Client: Which surface does my 73-residue minibinder cover on this pectinesterase inhibitor domain-containing protein from Asparagus officinalis?

Target: MKAFPSLVVALLFLNLLSADATLEETCKQLAAHTGVHFDVNFCITTLQVVPGSNEADAIGLTSIIANLANANITHNLAKVKELLNSKNVSAESKKALDVCEEVYDLGIEDIKETIEALESRNFFTVKSRLSALLFNVFTCRDAWAESKLKSLMPKEEDDAYKISDLAVSIGASLPDHQ

Starting binder: MKRPRRWVEPLPNGNWALVAEDPDGNRYTVETDDFKLIRRVERKPISASELLELMETAKSPEEKVAFLRELAR

Structure prediction before any mutation:
Amino acid sequence: MKAFPSLVVALLFLNLLSADATLEETCKQLAAHTGVHFDVNFCITTLQVVPGSNEADAIGLTSIIANLANANITHNLAKVKELLNSKNVSAESKKALDVCEEVYDLGIEDIKETIEALESRNFFTVKSRLSALLFNVFTCRDAWAESKLKSLMPKEEDDAYKISDLAVSIGASLPDHQ
Amino acid sequence: MKRPRRWVEPLPNGNWALVAEDPDGNRYTVETDDFKLIRRVERKPISASELLELMETAKSPEEKVAFLRELAR
């Protein structure tokens, strides 16, 4: 080991390199800027299972959450289609499920457009498409209430809301300039 | 069948717009510089059809701001 000043410089350099790196600090920074309630624990636990999330910048995190949203909405759409084909589901519930099928299809397109816009660095489109995804998720949930029914998919709808809201929050951190 | 749509989008001037789009692709907007207000509105469930109806009746800037504040409550 060389002189004491070299060790101190190395420790300071390591601290500077780690200051922006942790997913926990990123999720806390998102919470500070969103202006609404933000579930920091959901942000950490959802993103940390994806390899590379700890090293991702805002563009990378938006790509990660967009792909997680795609997987979630695709799963929910398959569940909707299963229920639509079930003989044990009432005609009234199938009317709500028809709305959910339509808006989950639109949501998948919103996510595809988000990913394409990220690749072209069109962050205005990213923000608008993620917002559209969130509203599509709301539309499925609200279809049950409009019919005065309890949802057949309350867990799936809550998960879609949480993921879509996280995606909007991350996307809002992207630069305003093209 | 085409469904009315809504979303929030940033604008080049630094403001945000709440957008409603009817099935024919006509767009109606309400603009604000208040990021926290637009985020609260973004999290409020309201049907795109209700939003279109309300946006068509709010004709002045003051009515549009009042509309956003009611949505955010």
């Amino acid at each position: 080991m060389k002189a004491f000043p070299s060790l101190v410089v190395a420790l300071l350099f390591l601290n500077l390199l780690s200051a922006d790196a942790t997913l926990e600090e990123t999720c806390k920074q998102l919470a500070a800027h969103t202006g609404v309630h933000f579930d920091v624990n959901f942000c950490i636990t959802t993103l940390q299972v994806v390899p590379g999330s700890n090293e991702a910048d805002a563009i990378g995190l938006t790509s990660i959450i967009a792909n997680l949203a795609n997987a979630n909405i695709t799963h929910n759409l398959a569940k909707v289609k299963e229920l639509l084909n079930s003989k044990n589901v009432s005609a009234e519930s199938k009317k709500a499920l028809d709305v959910c099928e339509e808006v989950y299809d639109l949501g998948i397109e919103d996510i595809k457009e988000t990913i394409e816009a990220l690749e072209s660095r069109n962050f205005f489109t990213v923000k608008s498409r993620l917002s559209a995804l969130l509203f599509n998720v709301f539309t499925c949930r609200d279809a049950w209430a409009e019919s005065k029914l309890k949802s057949l998919m309350p867990k799936e709808e809550d998960d879609a809301y949480k993921i879509s809201d996280l995606a909007v929050s991350i996307g809002a951190s992207l630069p305003d300039h093209q | 069948m085409k469904r009315p749509r809504r979303w929030v989008e940033p604008l080049p001037n630094g403001n945000w717009a709440l957008v409603a789009e009817d099935p024919d692709g006509n767009r109606y907007t309400v603009e604000t510089d208040d990021f926290k207000l637009i985020r609260r509105v973004e999290r409020k469930p309201i049907s795109a059809s209700e939003l279109l109806e309300l946006m068509e009746t709010a004709k002045s800037p003051e009515e549009k701001v009042a509309f956003l504040r009611e949505l955010a409550r």

Consultant: A mostly helical face, including the target's F124, S131, F135 and D165, plus its loop from G35 to H37. The binder meets it mainly with its first strand and first helix. All structures and binding effects here are computed, not measured. Each mutant builds on the best design so far and replaces it only if predicted to be better.

Client: Take V to N at position 8 and L to N at position 11, on the first strand. V8's backbone hydrogen-bonds to target S131, and L11 grazes target F124. Does binding go down?

Consultant: Yes, the prediction drops sharply, leaving no reliable binding mode. Asparagine favours strands less than either original, so it may unsettle this one.

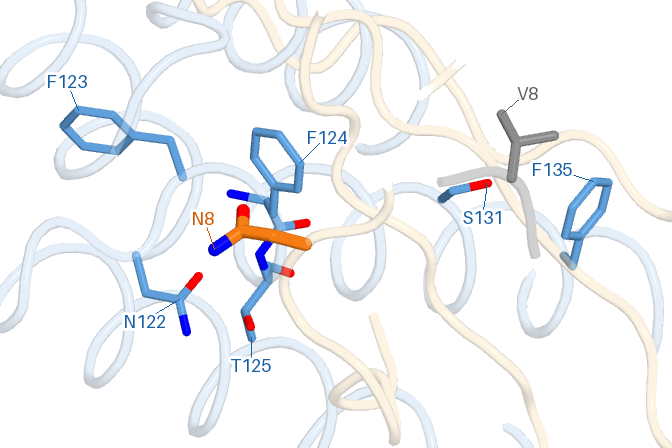
V to N at position 8, overlaid on the earlier pose near target S131 and F135, with the old side chain gray, the new orange and target residues blue. Throughout, dashed lines are the polar contacts of just the one model drawn; only those that persist from model to model count as bonds in the text.

Client: Characterise P to L at position 12 with S to D at position 47. Both are in loops, P12 against target F124 and S47 brushing target E146.

Consultant: Very unfavourable: predicted binding suffers. L12 still meets target F124, but D47 puts negative charge beside target E146, and may be repelled.

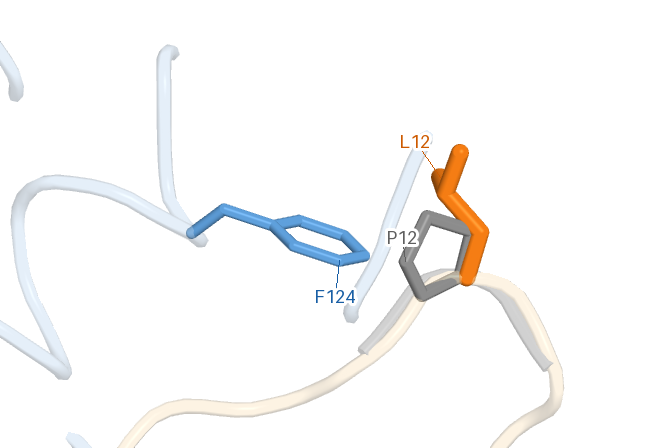
P to L at position 12, with target F124.

Client: On the first helix, E42 hydrogen-bonds to target S131 and rests on F135, while R43 touches target V36 and salt-bridges to D165. Do E to A at position 42 and R to Q at position 43 enhance affinity?

Consultant: No, predicted affinity is greatly diminished, and the placement becomes uncertain. Losing two charged anchors together may be too much.

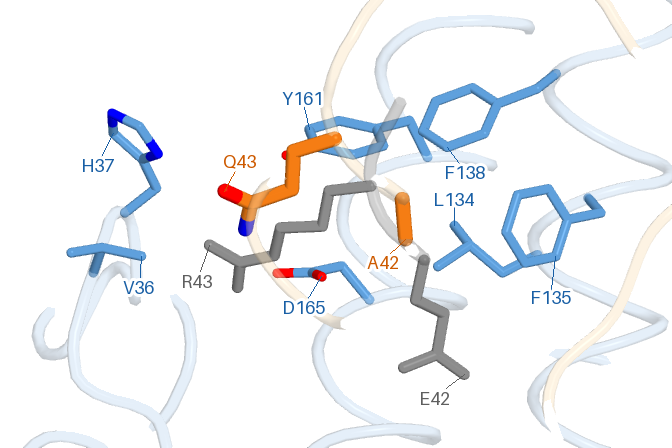
E to A at position 42 and R to Q at position 43, near target F135 and D165.

Client: K36, on that helix, lies against target G35. Does binding fall with K to L at position 36 and R to M at position 43, replacing target D165's partner?

Consultant: Yes, steeply in the prediction, with no trustworthy pose. Methionine cannot replace arginine's polar bond, which may contribute.

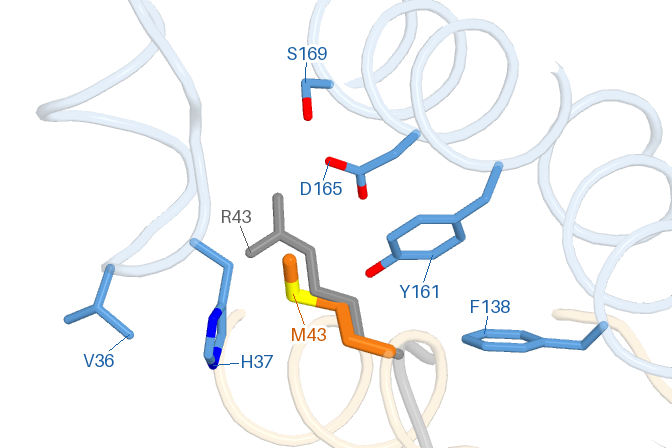
R to M at position 43, near target V36 and D165.

Client: What is the effect of R to K at position 6 and K to Y at position 36? The originals touch target F135 and G35, respectively.

Consultant: Predicted binding suffers badly. K6 stays on target F135, Y36 shifts to target H33, and binder P12 leaves target F124. The bulky ring may fit the target's loop poorly.

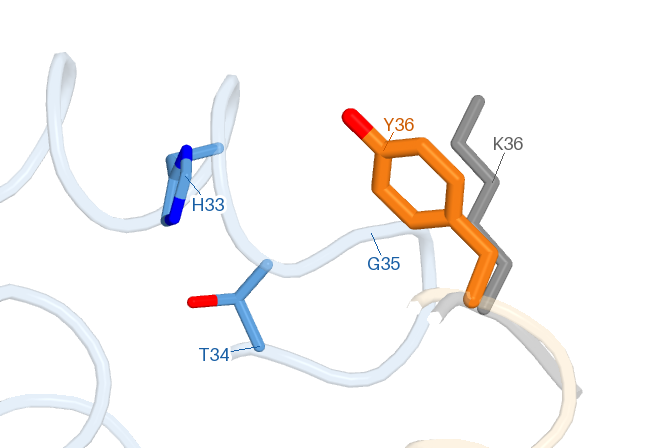
K to Y at position 36, with target H33, T34 and G35.

Client: R5 sits near the similarly charged target R129, and W16, on the second strand, grazes target K127. Is affinity enhanced by R to F at position 5 and W to A at position 16?

Consultant: No, it is predicted to be much weaker, with no dependable pose. Removing tryptophan's bulk may destabilise the sheet, outweighing any relief of repulsion.

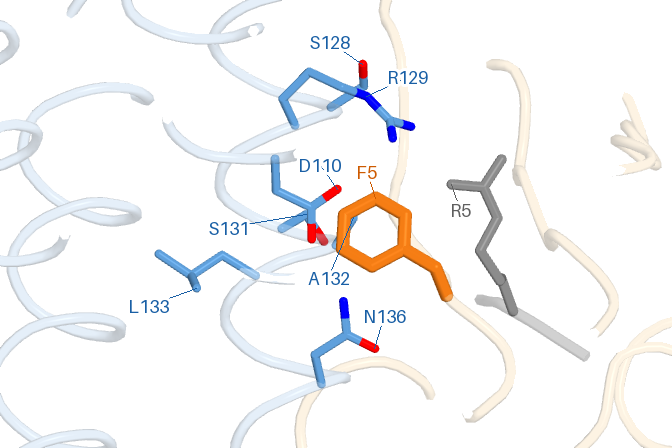
R to F at position 5, overlaid on the earlier pose near target D110 and R129.

Client: Does binding drop with M to N at position 1 and K to H at position 36? M1 skims target E102, and K36 rests on target G35.

Consultant: Yes, the modelled drop is large. N1 still skims target E102, H36 only grazes target T34 and G35, and binder R43 leaves target V36. The helix may sit more loosely.

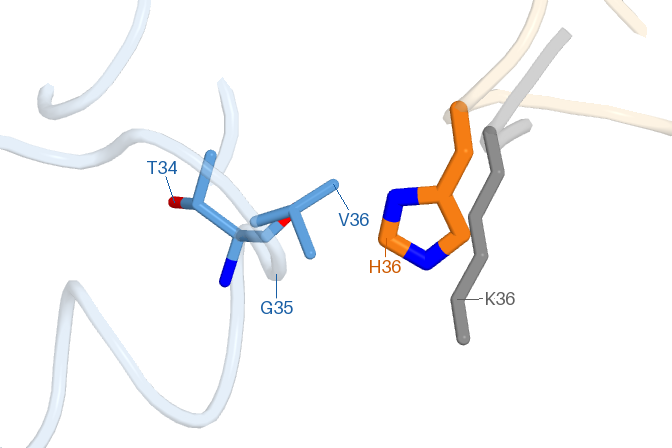
K to H at position 36, with target T34, G35 and V36.

Client: Characterise K to T at position 44 with E to A at position 53. K44, in a loop, brushes target F135 and F138; E53, on the second helix, has no lasting target contact.

Consultant: Favourable: predicted binding improves, and both mutations carry forward. Neither new residue holds a target contact. Binder A48 gains packing on target F135 while binder E42 loses it, so the contacts don't explain the gain.

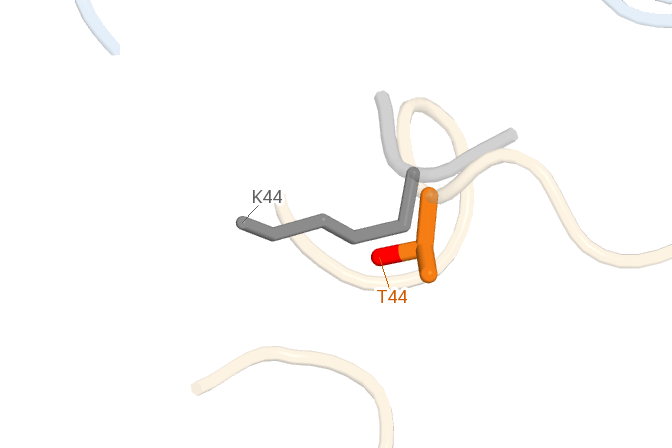
K to T at position 44, with no target residue close enough to draw.

Client: Do V to A at position 8 and R to Q at position 43 enhance affinity? V8's backbone bonds to target S131; R43 now engages target V36, D165 and S169.

Consultant: Yes, predicted affinity is enhanced, and both are kept. A8 retains the backbone bond. Q43 hydrogen-bonds to target D165 and the backbone of target H37, while binder R6 gains bonds to target T139 and D142. Smaller side chains may allow closer seating. Glutamine's success here also casts suspicion on its earlier companion, A42.

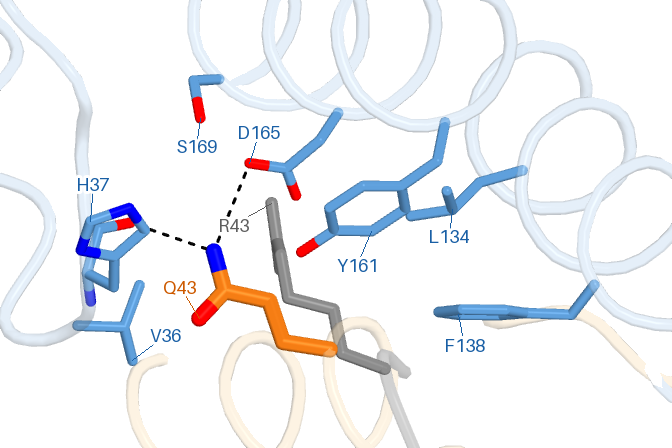
R to Q at position 43, near target V36, H37 and D165.

Client: In the opening loop, R3 touches target V99 and salt-bridges to E102; P12 still rests on target F124. Does binding go down with R to V at position 3 and P to Q at position 12?

Consultant: No, the prediction goes up instead, making this the best design so far. V3 lies against target E102 and V103, binder M1 settles onto target D98, V99 and E102, and Q12 only brushes target F124. Nonpolar packing may compensate for the lost salt bridge.

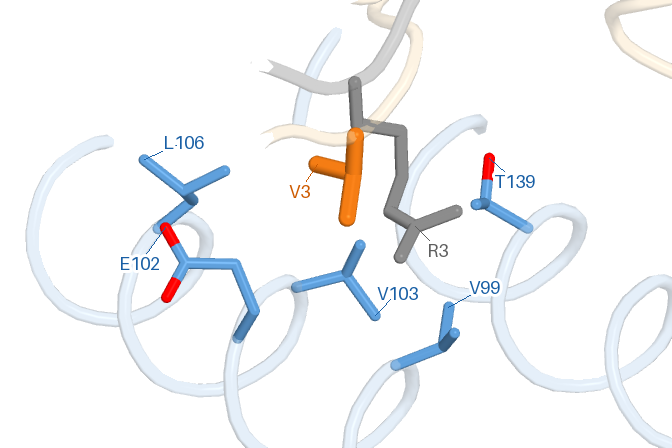
R to V at position 3, near target V99, E102 and V103.

Client: Characterise E to P at position 9 with E to D at position 42. E9 grazes target S128; E42 bonds to target S131 and lies against L134 and F135.

Consultant: Strongly unfavourable in the prediction, with no reliable placement. Proline may disrupt the strand, and aspartate may be too short to reach target S131.

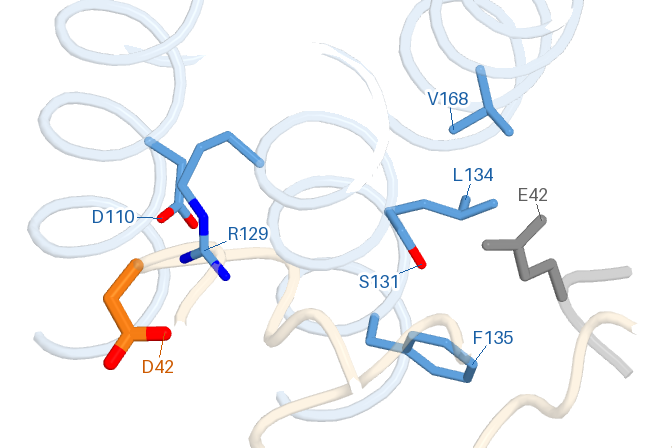
E to D at position 42, overlaid on the earlier pose near target S131, L134 and F135.

Client: L18, on the second strand, leans on target F135, which V41 brushes. Is affinity enhanced by L to A at position 18 and V to F at position 41?

Consultant: No, predicted affinity falls greatly. F41 reaches target F135, but A18 does not. The swap may disturb the binder's own packing.

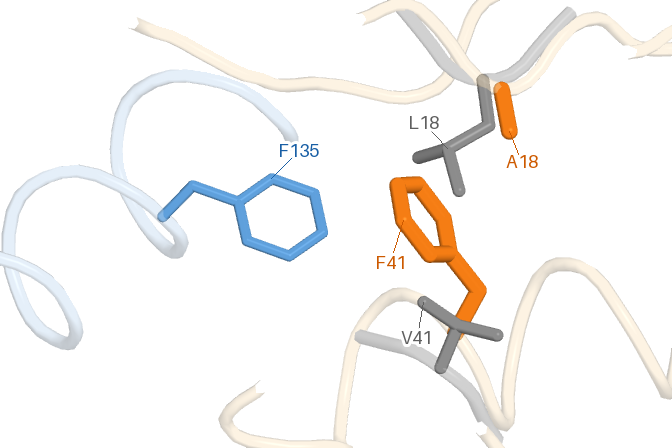
L to A at position 18 and V to F at position 41, with target F135.

Client: Does binding decline with M to K at position 1 and P to I at position 10? M1 covers target D98, V99 and E102; P10 touches target F124 and K127.

Consultant: Yes, the computed decline is large. I10 keeps its partners, but K1 loses its hold despite the acidic neighbours, and binder V3 shifts. Methionine's packing may matter more than charge.

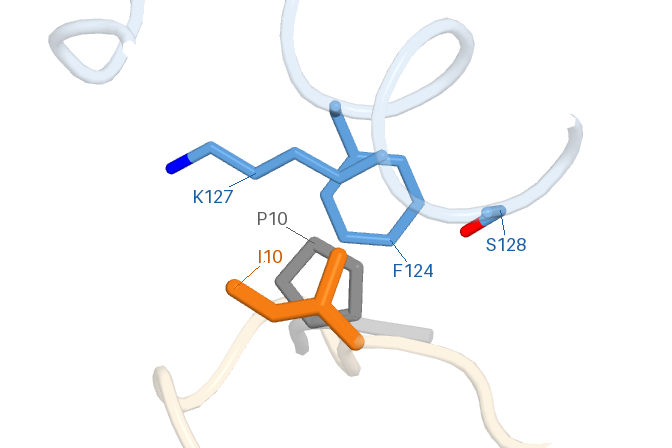
P to I at position 10, with target F124, K127 and S128.

Client: What about A to M at position 8 and A to Q at position 48? Their backbones bond to target S131 and D142, respectively.

Consultant: Unfavourable: predicted binding suffers. M8 keeps its bond and reaches target F135, but Q48 detaches, and binder R6 loses its bonds to target F135, T139 and D142. Added bulk may displace R6.

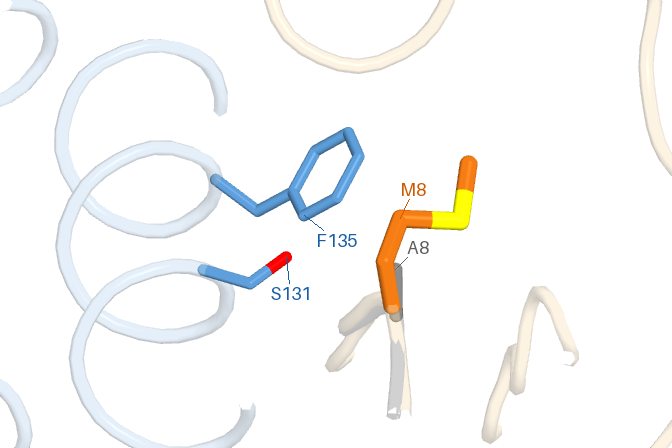
A to M at position 8, with target S131 and F135.

Client: R6 makes those bonds, and L18 rests on target F135. Do R to H at position 6 and L to V at position 18 enhance affinity?

Consultant: No, predicted affinity is far lower. H6 keeps only its packing on target F135, and V18 loses contact. Both probably lack the reach.

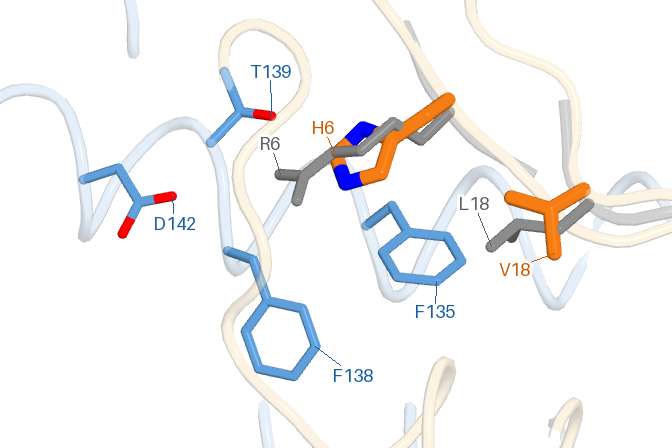
R to H at position 6 and L to V at position 18, near target F135, T139 and D142.

Client: Does binding go down with K to R at position 36 and Q to R at position 43? K36 touches target G35; Q43 bonds to target H37 and D165.

Consultant: Yes, the prediction falls heavily. R36 stays on target G35. R43 engages target D165 and S169 but not H37, and binder R39 loses its salt bridge to target D165. The arginines may compete.

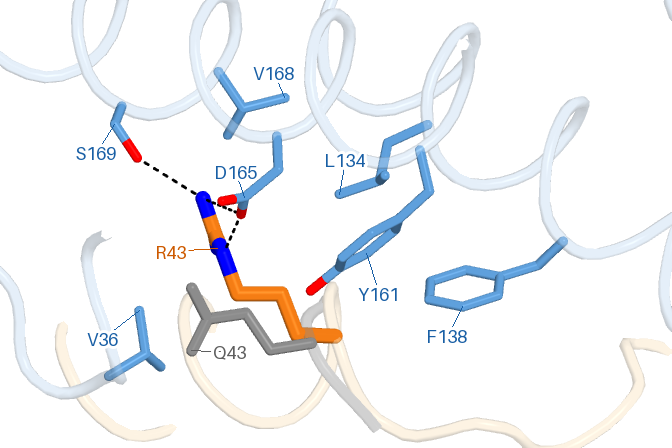
Q to R at position 43, near target V36, D165 and S169.

Client: Characterise K to G at position 36 with R to H at position 39. K36 meets target G35; R39 touches target V36 and V168 and bonds to D165 and S169.

Consultant: Very unfavourable: predicted binding suffers, and no convincing pose remains. Glycine may loosen the helix, and histidine probably cannot span arginine's contacts.

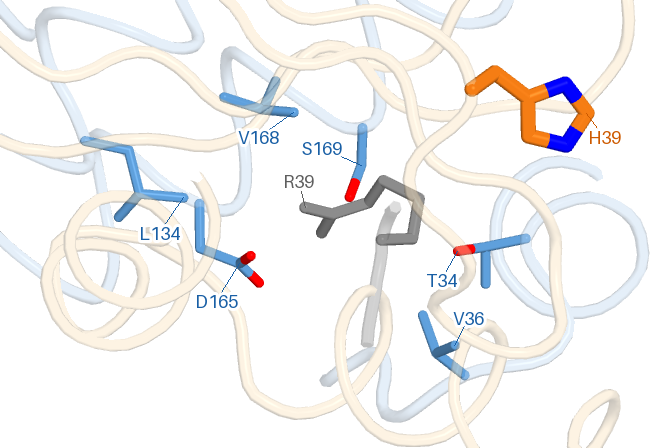
R to H at position 39, overlaid on the earlier pose near target D165, V168 and S169.

Client: Which design is best overall?

Consultant: The one carrying V3, A8, Q12, Q43, T44 and A53. It is predicted to bind far better than the start, with a confidently modelled interface.

Final binder: MKVPRRWAEPLQNGNWALVAEDPDGNRYTVETDDFKLIRRVEQTPISASELLALMETAKSPEEKVAFLRELAR

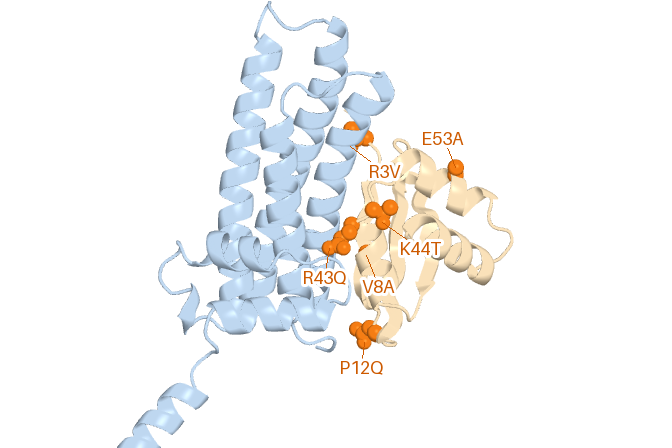
The final complex, with the target pale blue, the binder pale orange and side chains that differ from the start as orange spheres.

Client: What does this target want from a binder?

Consultant: Mutations come in pairs, so individual roles remain inferences. Around target F135, the predictions favour binder L18 for packing, R6 reaching target T139 and D142, and a small residue at position 8 whose backbone bonds to target S131. On the helix, they favour E42 reaching target S131, and R39 with neutral, polar Q43 sharing target D165. Nonpolar M1 and V3 suit the patch around target V99 to V103.

They argue against shortening binder residues 6, 18, 39 or 42, putting proline at position 9, or placing an acid beside target E146. Every mutant replacing binder K36 is predicted to bind far worse, so they favour keeping that lysine.